# Editing a nanobody against endoribonuclease L-PSP

The surface this nanobody covers on its target, a bacterial endoribonuclease L-PSP, combines strand residues, nearby loops and one side of a helix. All structures and outcomes here are computed, and none has been checked by experiment.

Target sequence: MRIGIISENYFYSEEDGMTQIQRIDTNARLAEAVIYQGVVYFAGQVPETSVEQNTYEQTKEVLTLIDKLLEKIHSHKRRILNAQIFLANMQDYTLMNQAWDEWVDVQNPPARATVEAKLADPRWKVEIVITAAV

Starting nanobody: EVQLVESGGGLVQPGGSLRLSCAASGFTFSDYDMAWFRQAPGKEREFVAESFKSGSTLYGASVVGRFTMSRDDSKNTVYLQMNSLRAEDTAVYYCAAISSSGSRSYIEYWGQGTLVTVSS

Modelled complex:
């Protein structure tokens, strides 16, 4: 059978549900979570109430916010695929890791990268961007 | 006493449509996220859809694009419009109320379920 793939350049996929994009808690600028093909992409998480505390306390809060987001979309930290960590100051690497090591599922650690970056609020010492399986 | 009462289940042919309702009482409806789950014989209970009190809706991968959940806070009721039904949609459908107070979410109340059978 010759596929007329290119004539009208249409394929119909029987996986229509897997091509759907779901956007959770949106505003004009962003969505808190976007789900596509079994993966959730979360907005970057930053401290809210611990902004005057050190990087250890700020990281603990951010990881708690991540746990809440995962639970909301029926996932779990054991299903995290990638974690991108931004530190305002790389000197805080050990403090961030102290909070991280207390929280991470040692049986299912994510891929992780940590870099230094100037964050949008000078009080933020950490921002974490997560993707996970749903 | 809290009650979640599902209705609208029945027998339907493949490709057909069905609308489920869940009437809630005994709690402050607007404070809860509401969800549908389903369980086919011999299988684990599966997430179907959730209407967050924020106004967002989340669907399971097996139903997204075919099912539409809605809620009416004035009637303390949620609905599940099921279109393009398939044999694998055959299950008992359960309404659930989800508490998200504090740092954790959990299913606080379950309905008794309504059976949907998709068969020729």
């Amino acid at each position: 059978m010759r596929i007329g793939i290119i004539s009208e350049n249409y394929f119909y996929s029987e996986e229509d549900g897997m091509t759907q994009i779901q956007r959770i808690d949106t505003n004009a600028r962003l969505a808190e979570a976007v789900i596509y093909q079994g993966v959730v992409y979360f907005a970057g998480q930053v401290p809210e109430t611990s902004v005057e505390q050190n990087t250890y306390e700020q990281t603990k809060e951010v990881l708690t916010l991540i746990d809440k987001l995962l639970e909301k979309i029926h996932s779990h930290k054991r299903r995290i695929l990638n974690a991108q960590i931004f530190l305002a100051n790389m000197q805080d690497y050990t403090l961030m890791n102290q909070a991280w090591d207390e929280w991470v599922d040692v049986q299912n650690p994510p891929a992780r990268a940590t870099v230094e970056a100037k964050l949008a609020d000078p009080r933020w010492k950490v921002e974490i961007v997560i993707t996970a399986a749903v | 006493e809290v009650q979640l009462v599902e209705s609208g289940g029945g027998l339907v042919q493949p490709g057909g449509s069905l609308r489920l309702s869940c009437a809630a009482s005994g709690f402050t409806f607007s404070d809860y996220d509401m969800a549908w789950f389903r369980q086919a014989p011999g299988k684990e209970r599966e997430f179907v859809a959730e209407s967050f009190k924020s106004g967002s809706t989340l669907y399971g991968a097996s139903v997204v694009g075919r099912f539409t959940m809605s809620r009416d806070d004035s009637k303390n009721t949620v609905y599940l419009q099921m279109n393009s039904l398939r044999a694998e949609d055959t299950a008992v459908y359960y309404c659930a109320a989800i508490s998200s107070s504090g740092s954790r979410s959990y299913i606080e109340y379950w309905g008794q379920g309504t059976l949907v059978t998709v068969s020729s």

Numbering runs sequentially along each chain, without an antibody scheme. At the start, the binder's CDR2 loop meets target Gln22, Ile24, Asp25 and Lys72 through His74. CDR3 reaches the helix at target Glu71, and the framework adds contacts. Every edit is in the binder, and each mutant is compared with the working design, the best so far.

## Mutant 1

Problem: Would changing Ser56 to Leu and Ser103 to Gly improve predicted binding?

Solution: No, it is a large setback, with no reliable pose. In CDR2, Ser56 rests against target Ile24 and hydrogen-bonds to the side chain and backbone of target Asp25. Leucine lacks the hydroxyl for such bonds. Ser103, in CDR3, only grazes the helix, but the two effects are not separated here.

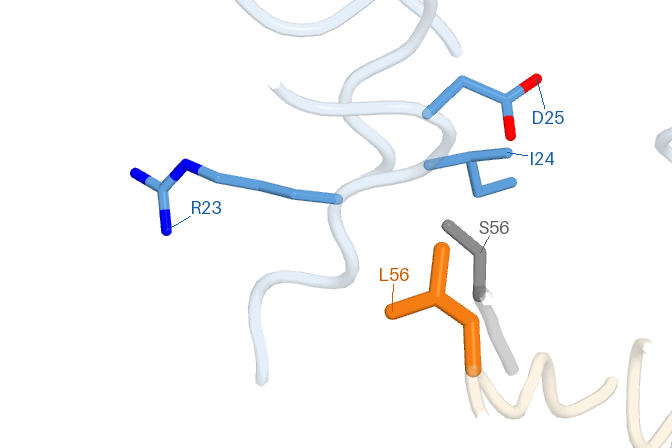
Ser56 to Leu near target Arg23, Ile24 and Asp25, with the old side chain gray, the new one orange and target residues blue. In every panel, a dashed line is a polar contact in that particular model; the description keeps to bonds found in a majority of the models.

## Mutant 2

Problem: With Ser56 changed to Phe, is binding predicted to be tighter or looser?

Solution: Far looser, and no convincing complex emerges. This lone edit replaces a small hydrogen-bonding group with a bulky ring, which probably suits the polar surroundings of target Asp25 poorly.

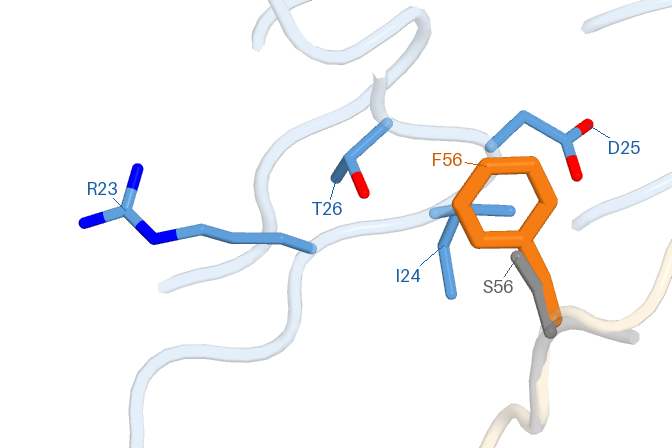
Ser56 to Phe, laid onto the earlier pose, near target Arg23 through Thr26.

## Mutant 3

Problem: Would changing Tyr59 to Arg let the mutant outcompete the working design?

Solution: No, it is predicted to lose. This CDR2 position bonds to target Gln22 through its backbone, which arginine also does. Binder Ser105 stops packing against target Glu71, but the contacts do not explain how the edit causes this.

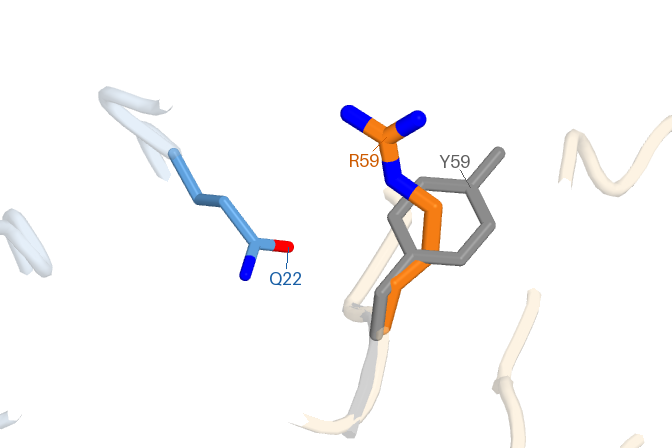
Tyr59 to Arg beside target Gln22, with the old binder laid onto the new pose.

## Mutant 4

Problem: Would changing Phe52 to Pro and Ser105 to Ala improve the modelled interface?

Solution: No, it is a major setback, leaving no trustworthy pose. Phe52 lies against target Ile24 and Lys72, while Ser105 touches target Glu71 and bonds to it through the backbone. Proline removes the aromatic ring and may distort CDR2, though the alanine could contribute too.

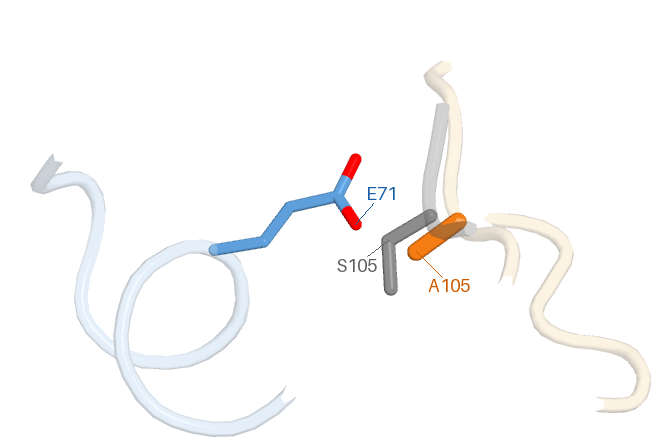
Ser105 to Ala, laid onto the earlier pose, beside target Glu71.

## Mutant 5

Problem: Is binding expected to tighten or loosen with Leu58 to Trp and Arg104 to Trp?

Solution: It is expected to tighten, and both edits enter the working design. Leu58 touches target Ile24 and Ile73; tryptophan also reaches Ile35 and His74. Arg104 merely brushes target Glu71, whereas Trp104 lies along Thr64, Asp67, Lys68 and Glu71 of the helix.

Binder Tyr59 and Ser103 gain packing on target Gln22 and Lys68 respectively, while Ser105 loses its contacts. The broad rings plausibly bury more surface, but neither can take sole credit.

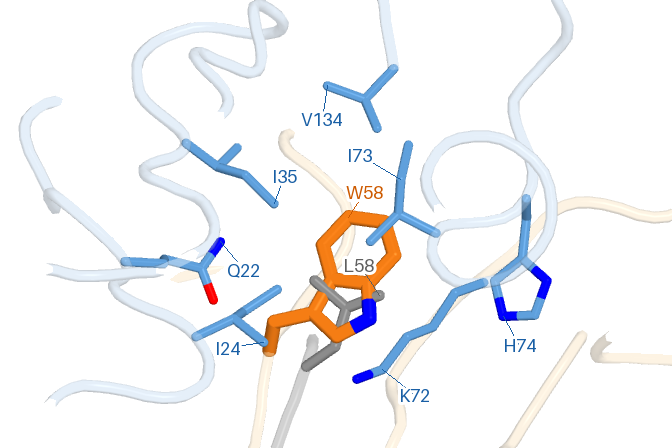
Leu58 to Trp among target Gln22, Ile24, Ile35, Ile73 and His74.

## Mutant 6

Problem: Would changing Trp58 to Tyr and Tyr59 to Thr outcompete the working design?

Solution: No, it is predicted to lose badly. Tyr58 keeps tryptophan's partners and adds a hydrogen bond to the backbone of target Ile73. Thr59 keeps its backbone bond to target Gln22 but loses the packing. Both side chains shrink, so reduced burial may outweigh the new bond.

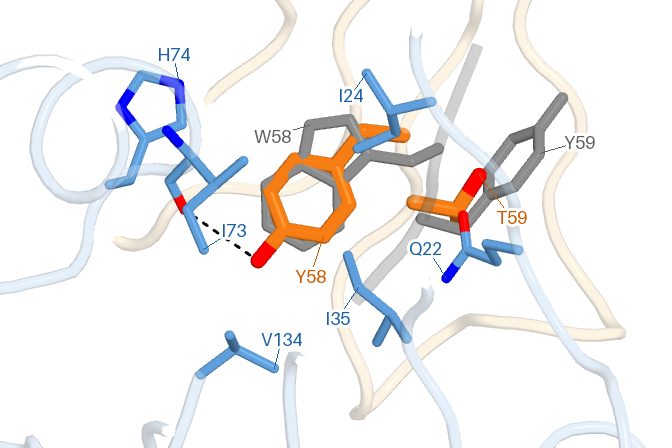
Trp58 to Tyr and Tyr59 to Thr near target Gln22, Ile24, Ile35, Ile73 and His74.

## Mutant 7

Problem: Would changing only Trp58 to Phe improve predicted binding?

Solution: No, it is a large setback. Phenylalanine touches the same target residues plus Gln22, but the pose shifts and binder Ser103 loses its packing on target Lys68. Tryptophan's larger ring seems to fill this hydrophobic patch in a way that phenylalanine cannot.

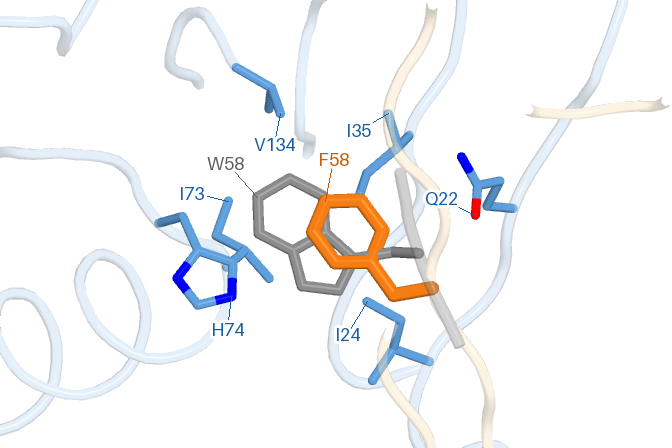
Trp58 to Phe among target Gln22, Ile24, Ile35, Ile73 and His74.

## Mutant 8

Problem: Do Ser56 to Leu and Trp58 to Ile tighten or loosen modelled binding?

Solution: They loosen it greatly, and no dependable pose remains. The pair removes both the hydroxyl facing target Asp25 and the ring covering the target's isoleucines. Either loss could be responsible.

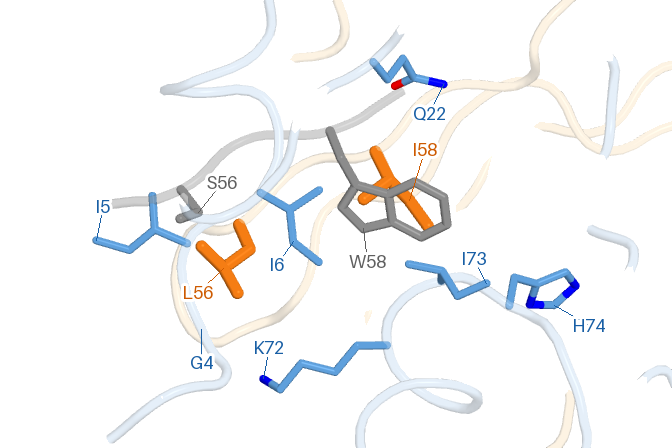
Trp58 to Ile and Ser56 to Leu, with target Gly4 through Ile6, Gln22 and Lys72 through His74.

## Mutant 9

Problem: With Glu50 changed to Lys, would the mutant outcompete the working design?

Solution: No, it is expected to lose heavily, with no credible docking. In CDR2, Glu50 hydrogen-bonds to target His74. Lysine reverses the charge and cannot accept a hydrogen bond, which likely spoils that pairing.

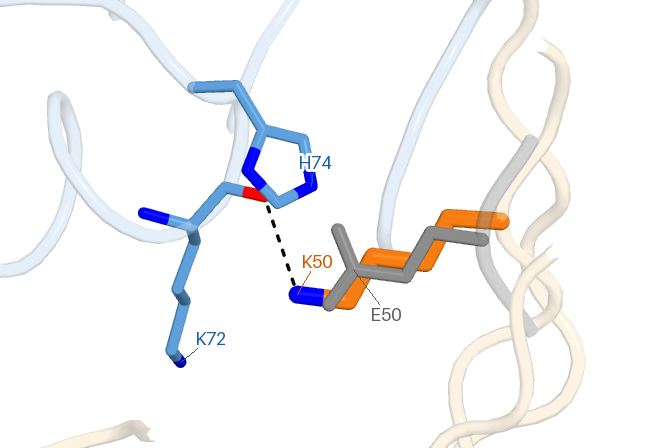
Glu50 to Lys near target Lys72 and His74.

## Mutant 10

Problem: Would changing Glu50 to Asn improve the computed interface?

Solution: No, it is a large setback, even though asparagine still bonds to target His74. A hydrogen bond alone appears insufficient; glutamate's negative charge or longer reach may matter.

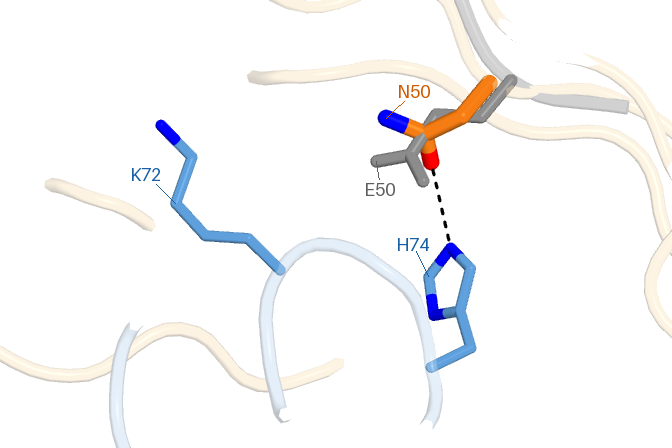
Glu50 to Asn near target Lys72 and His74.

## Mutant 11

Problem: Is predicted binding tighter or looser with Ser54 to Asp and Ser103 to Ala?

Solution: Looser. Ser54, in CDR2, bonds to target Asp25, but Asp54 finds no stable partner, and binder Ser56 loses its contacts too. Ala103 only skims target Lys68, where serine packs. Repulsion between the aspartates is a plausible cause, though it is not tested alone.

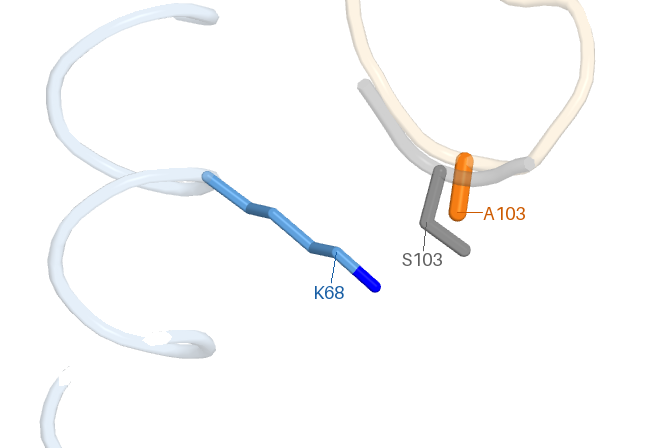
Ser103 to Ala beside target Lys68.

## Mutant 12

Problem: Would changing Phe52 to Tyr and Ile107 to Val outcompete the working design?

Solution: Yes, it is predicted to win, and both edits carry forward. Tyrosine preserves the packing on target Ile24 and Lys72 and adds a hydrogen bond to the Lys72 backbone. Position 107, in CDR3, makes no lasting contact before or after. The added hydroxyl is an appealing explanation, but an indirect effect of valine remains possible.

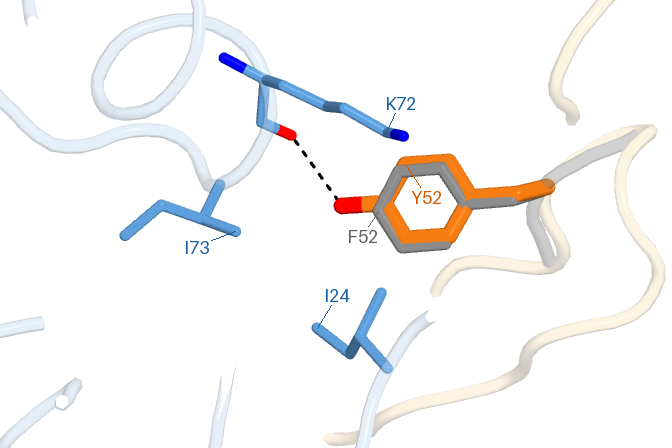
Phe52 to Tyr near target Ile24, Lys72 and Ile73.

## Mutant 13

Problem: Would changing Tyr59 to Phe and Ser105 to Glu improve predicted binding?

Solution: No, it is a setback. Phe59 retains the backbone bond to target Gln22 but loses the packing. Glu105 keeps the backbone bond to target Glu71, which Ser105 has by now regained, and also touches target Lys72. The lost packing or the acid placed near Glu71 may be costly.

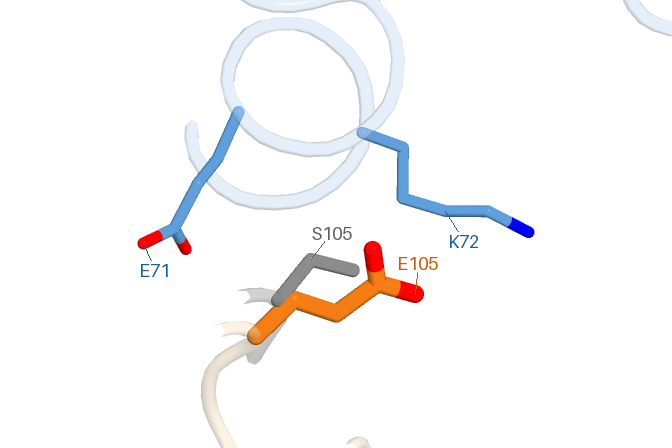
Ser105 to Glu near target Glu71 and Lys72.

## Mutant 14

Problem: Are Tyr52 to Leu and Trp58 to Tyr expected to tighten or loosen binding?

Solution: They are expected to loosen it sharply, and the pose becomes uncertain. Leucine cannot supply Tyr52's bond to target Lys72, and tyrosine offers less ring surface than Trp58. Both positions touch target Ile24, so the losses may compound.

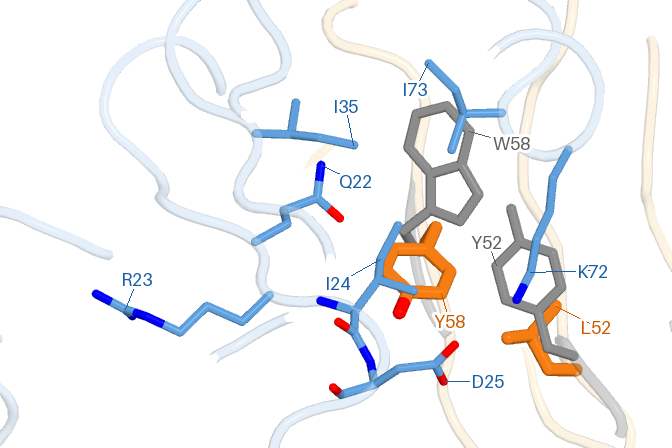
Trp58 to Tyr and Tyr52 to Leu, laid onto the earlier pose, near target Ile24, Ile35, Lys72 and Ile73.

## Mutant 15

Problem: Would changing Ser103 to Gly let the mutant outcompete the working design?

Solution: Yes, it is predicted to win and becomes the working design. Serine packs against target Lys68 and glycine hardly reaches it, so contacts do not explain the gain. Added flexibility may help CDR3 settle on the helix. The result also points toward Leu56 as the trouble in mutant 1, although the background differs.

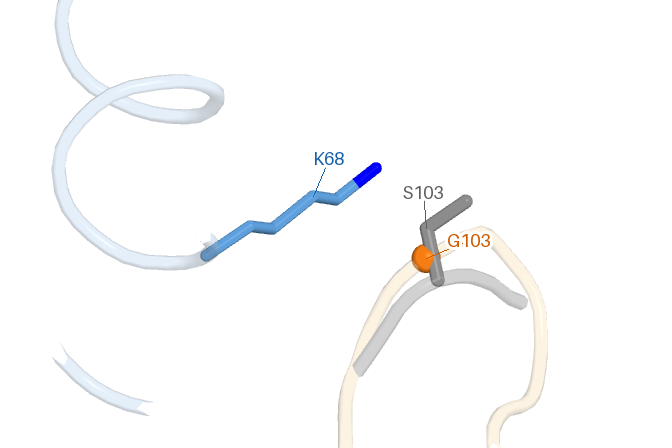
Ser103 to Gly beside target Lys68.

## Mutant 16

Problem: Would changing Tyr52 to Lys and Ser56 to Leu improve the modelled interface?

Solution: No, it is a severe setback. Lys52 gives up tyrosine's packing and hydrogen bond, only grazing target Ile24 and Asp25. Leu56 still touches Ile24, but both it and binder Ser54 lack bonds to Asp25. Binder Phe37 and Trp58 gain contact with target His74, and binder Ser105 with target Lys72, apparently without making up the loss.

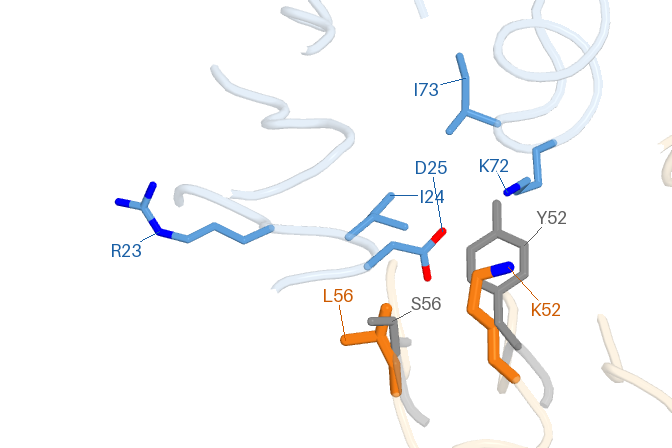
Ser56 to Leu and Tyr52 to Lys near target Ile24, Asp25, Lys72 and Ile73.

## Mutant 17

Problem: Is predicted binding tighter or looser with Trp58 to Phe and Ser105 to Lys?

Solution: Much looser. Phe58 adds contacts with target Gln22 and His74, but the pose shifts, as in mutant 7. Lys105 packs against target Glu71 without serine's backbone bond. The smaller ring may be enough to explain the decline.

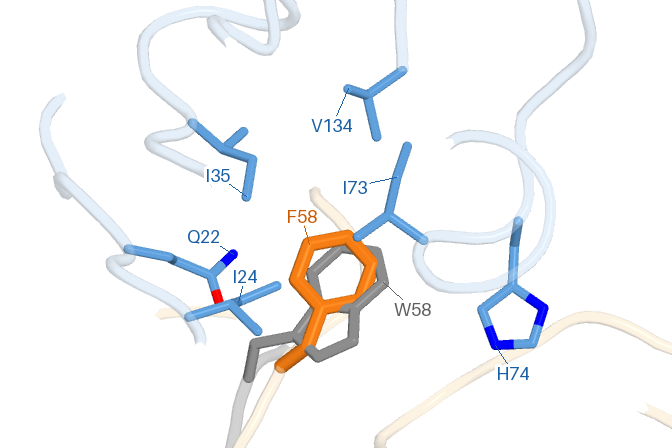
Trp58 to Phe among target Gln22, Ile24, Ile35, Ile73 and His74.

## What this target wants from a binder

The best design overall is mutant 15, carrying Phe52 to Tyr, Leu58 to Trp, Ser103 to Gly, Arg104 to Trp and Ile107 to Val. Its interface is modelled confidently, and its predicted binding is far better than at the start.

Final sequence: EVQLVESGGGLVQPGGSLRLSCAASGFTFSDYDMAWFRQAPGKEREFVAESYKSGSTWYGASVVGRFTMSRDDSKNTVYLQMNSLRAEDTAVYYCAAISSSGGWSYVEYWGQGTLVTVSS

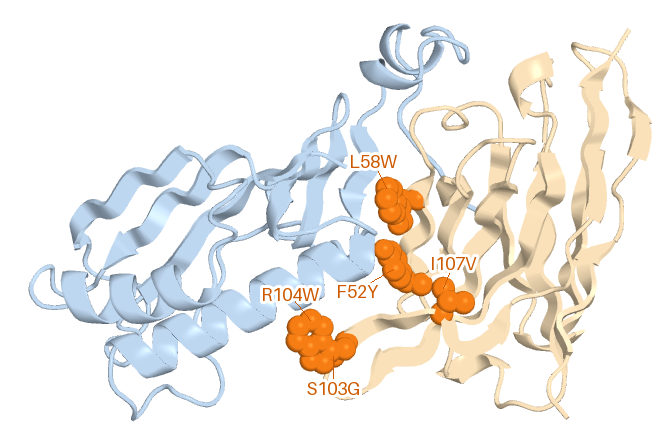
The final complex, with the target pale blue, the binder pale orange and side chains that differ from the start as orange spheres.

In CDR2, the predictions favor Trp58 over target Ile24, Ile35 and Ile73, beside Tyr52, which both packs and bonds to the target's Lys72 backbone. Around these rings they favor specific polar partners: small hydroxyls at binder 54 and 56 for target Asp25, and glutamate at binder 50 for target His74. No tested replacement betters Tyr59 beside target Gln22.

In CDR3, they favor flexible Gly103 next to Trp104, whose ring covers target Thr64, Asp67 and Lys68. The backbones of binder Gly102 and Ser105 bond to target Lys68 and Glu71. Untested framework contacts complete the interface, including binder Phe47 on target His74, Val64 near target Gln22, and Arg66 and Ser84 at target Glu14.

The predictions argue against smaller side chains at 58, bulky hydrophobic ones at 56, and lysine or asparagine at 50. Less certainly, because these edits come only in pairs, they discourage an acid at 54, losing the aromatic ring at 52 and adding a charge at 105.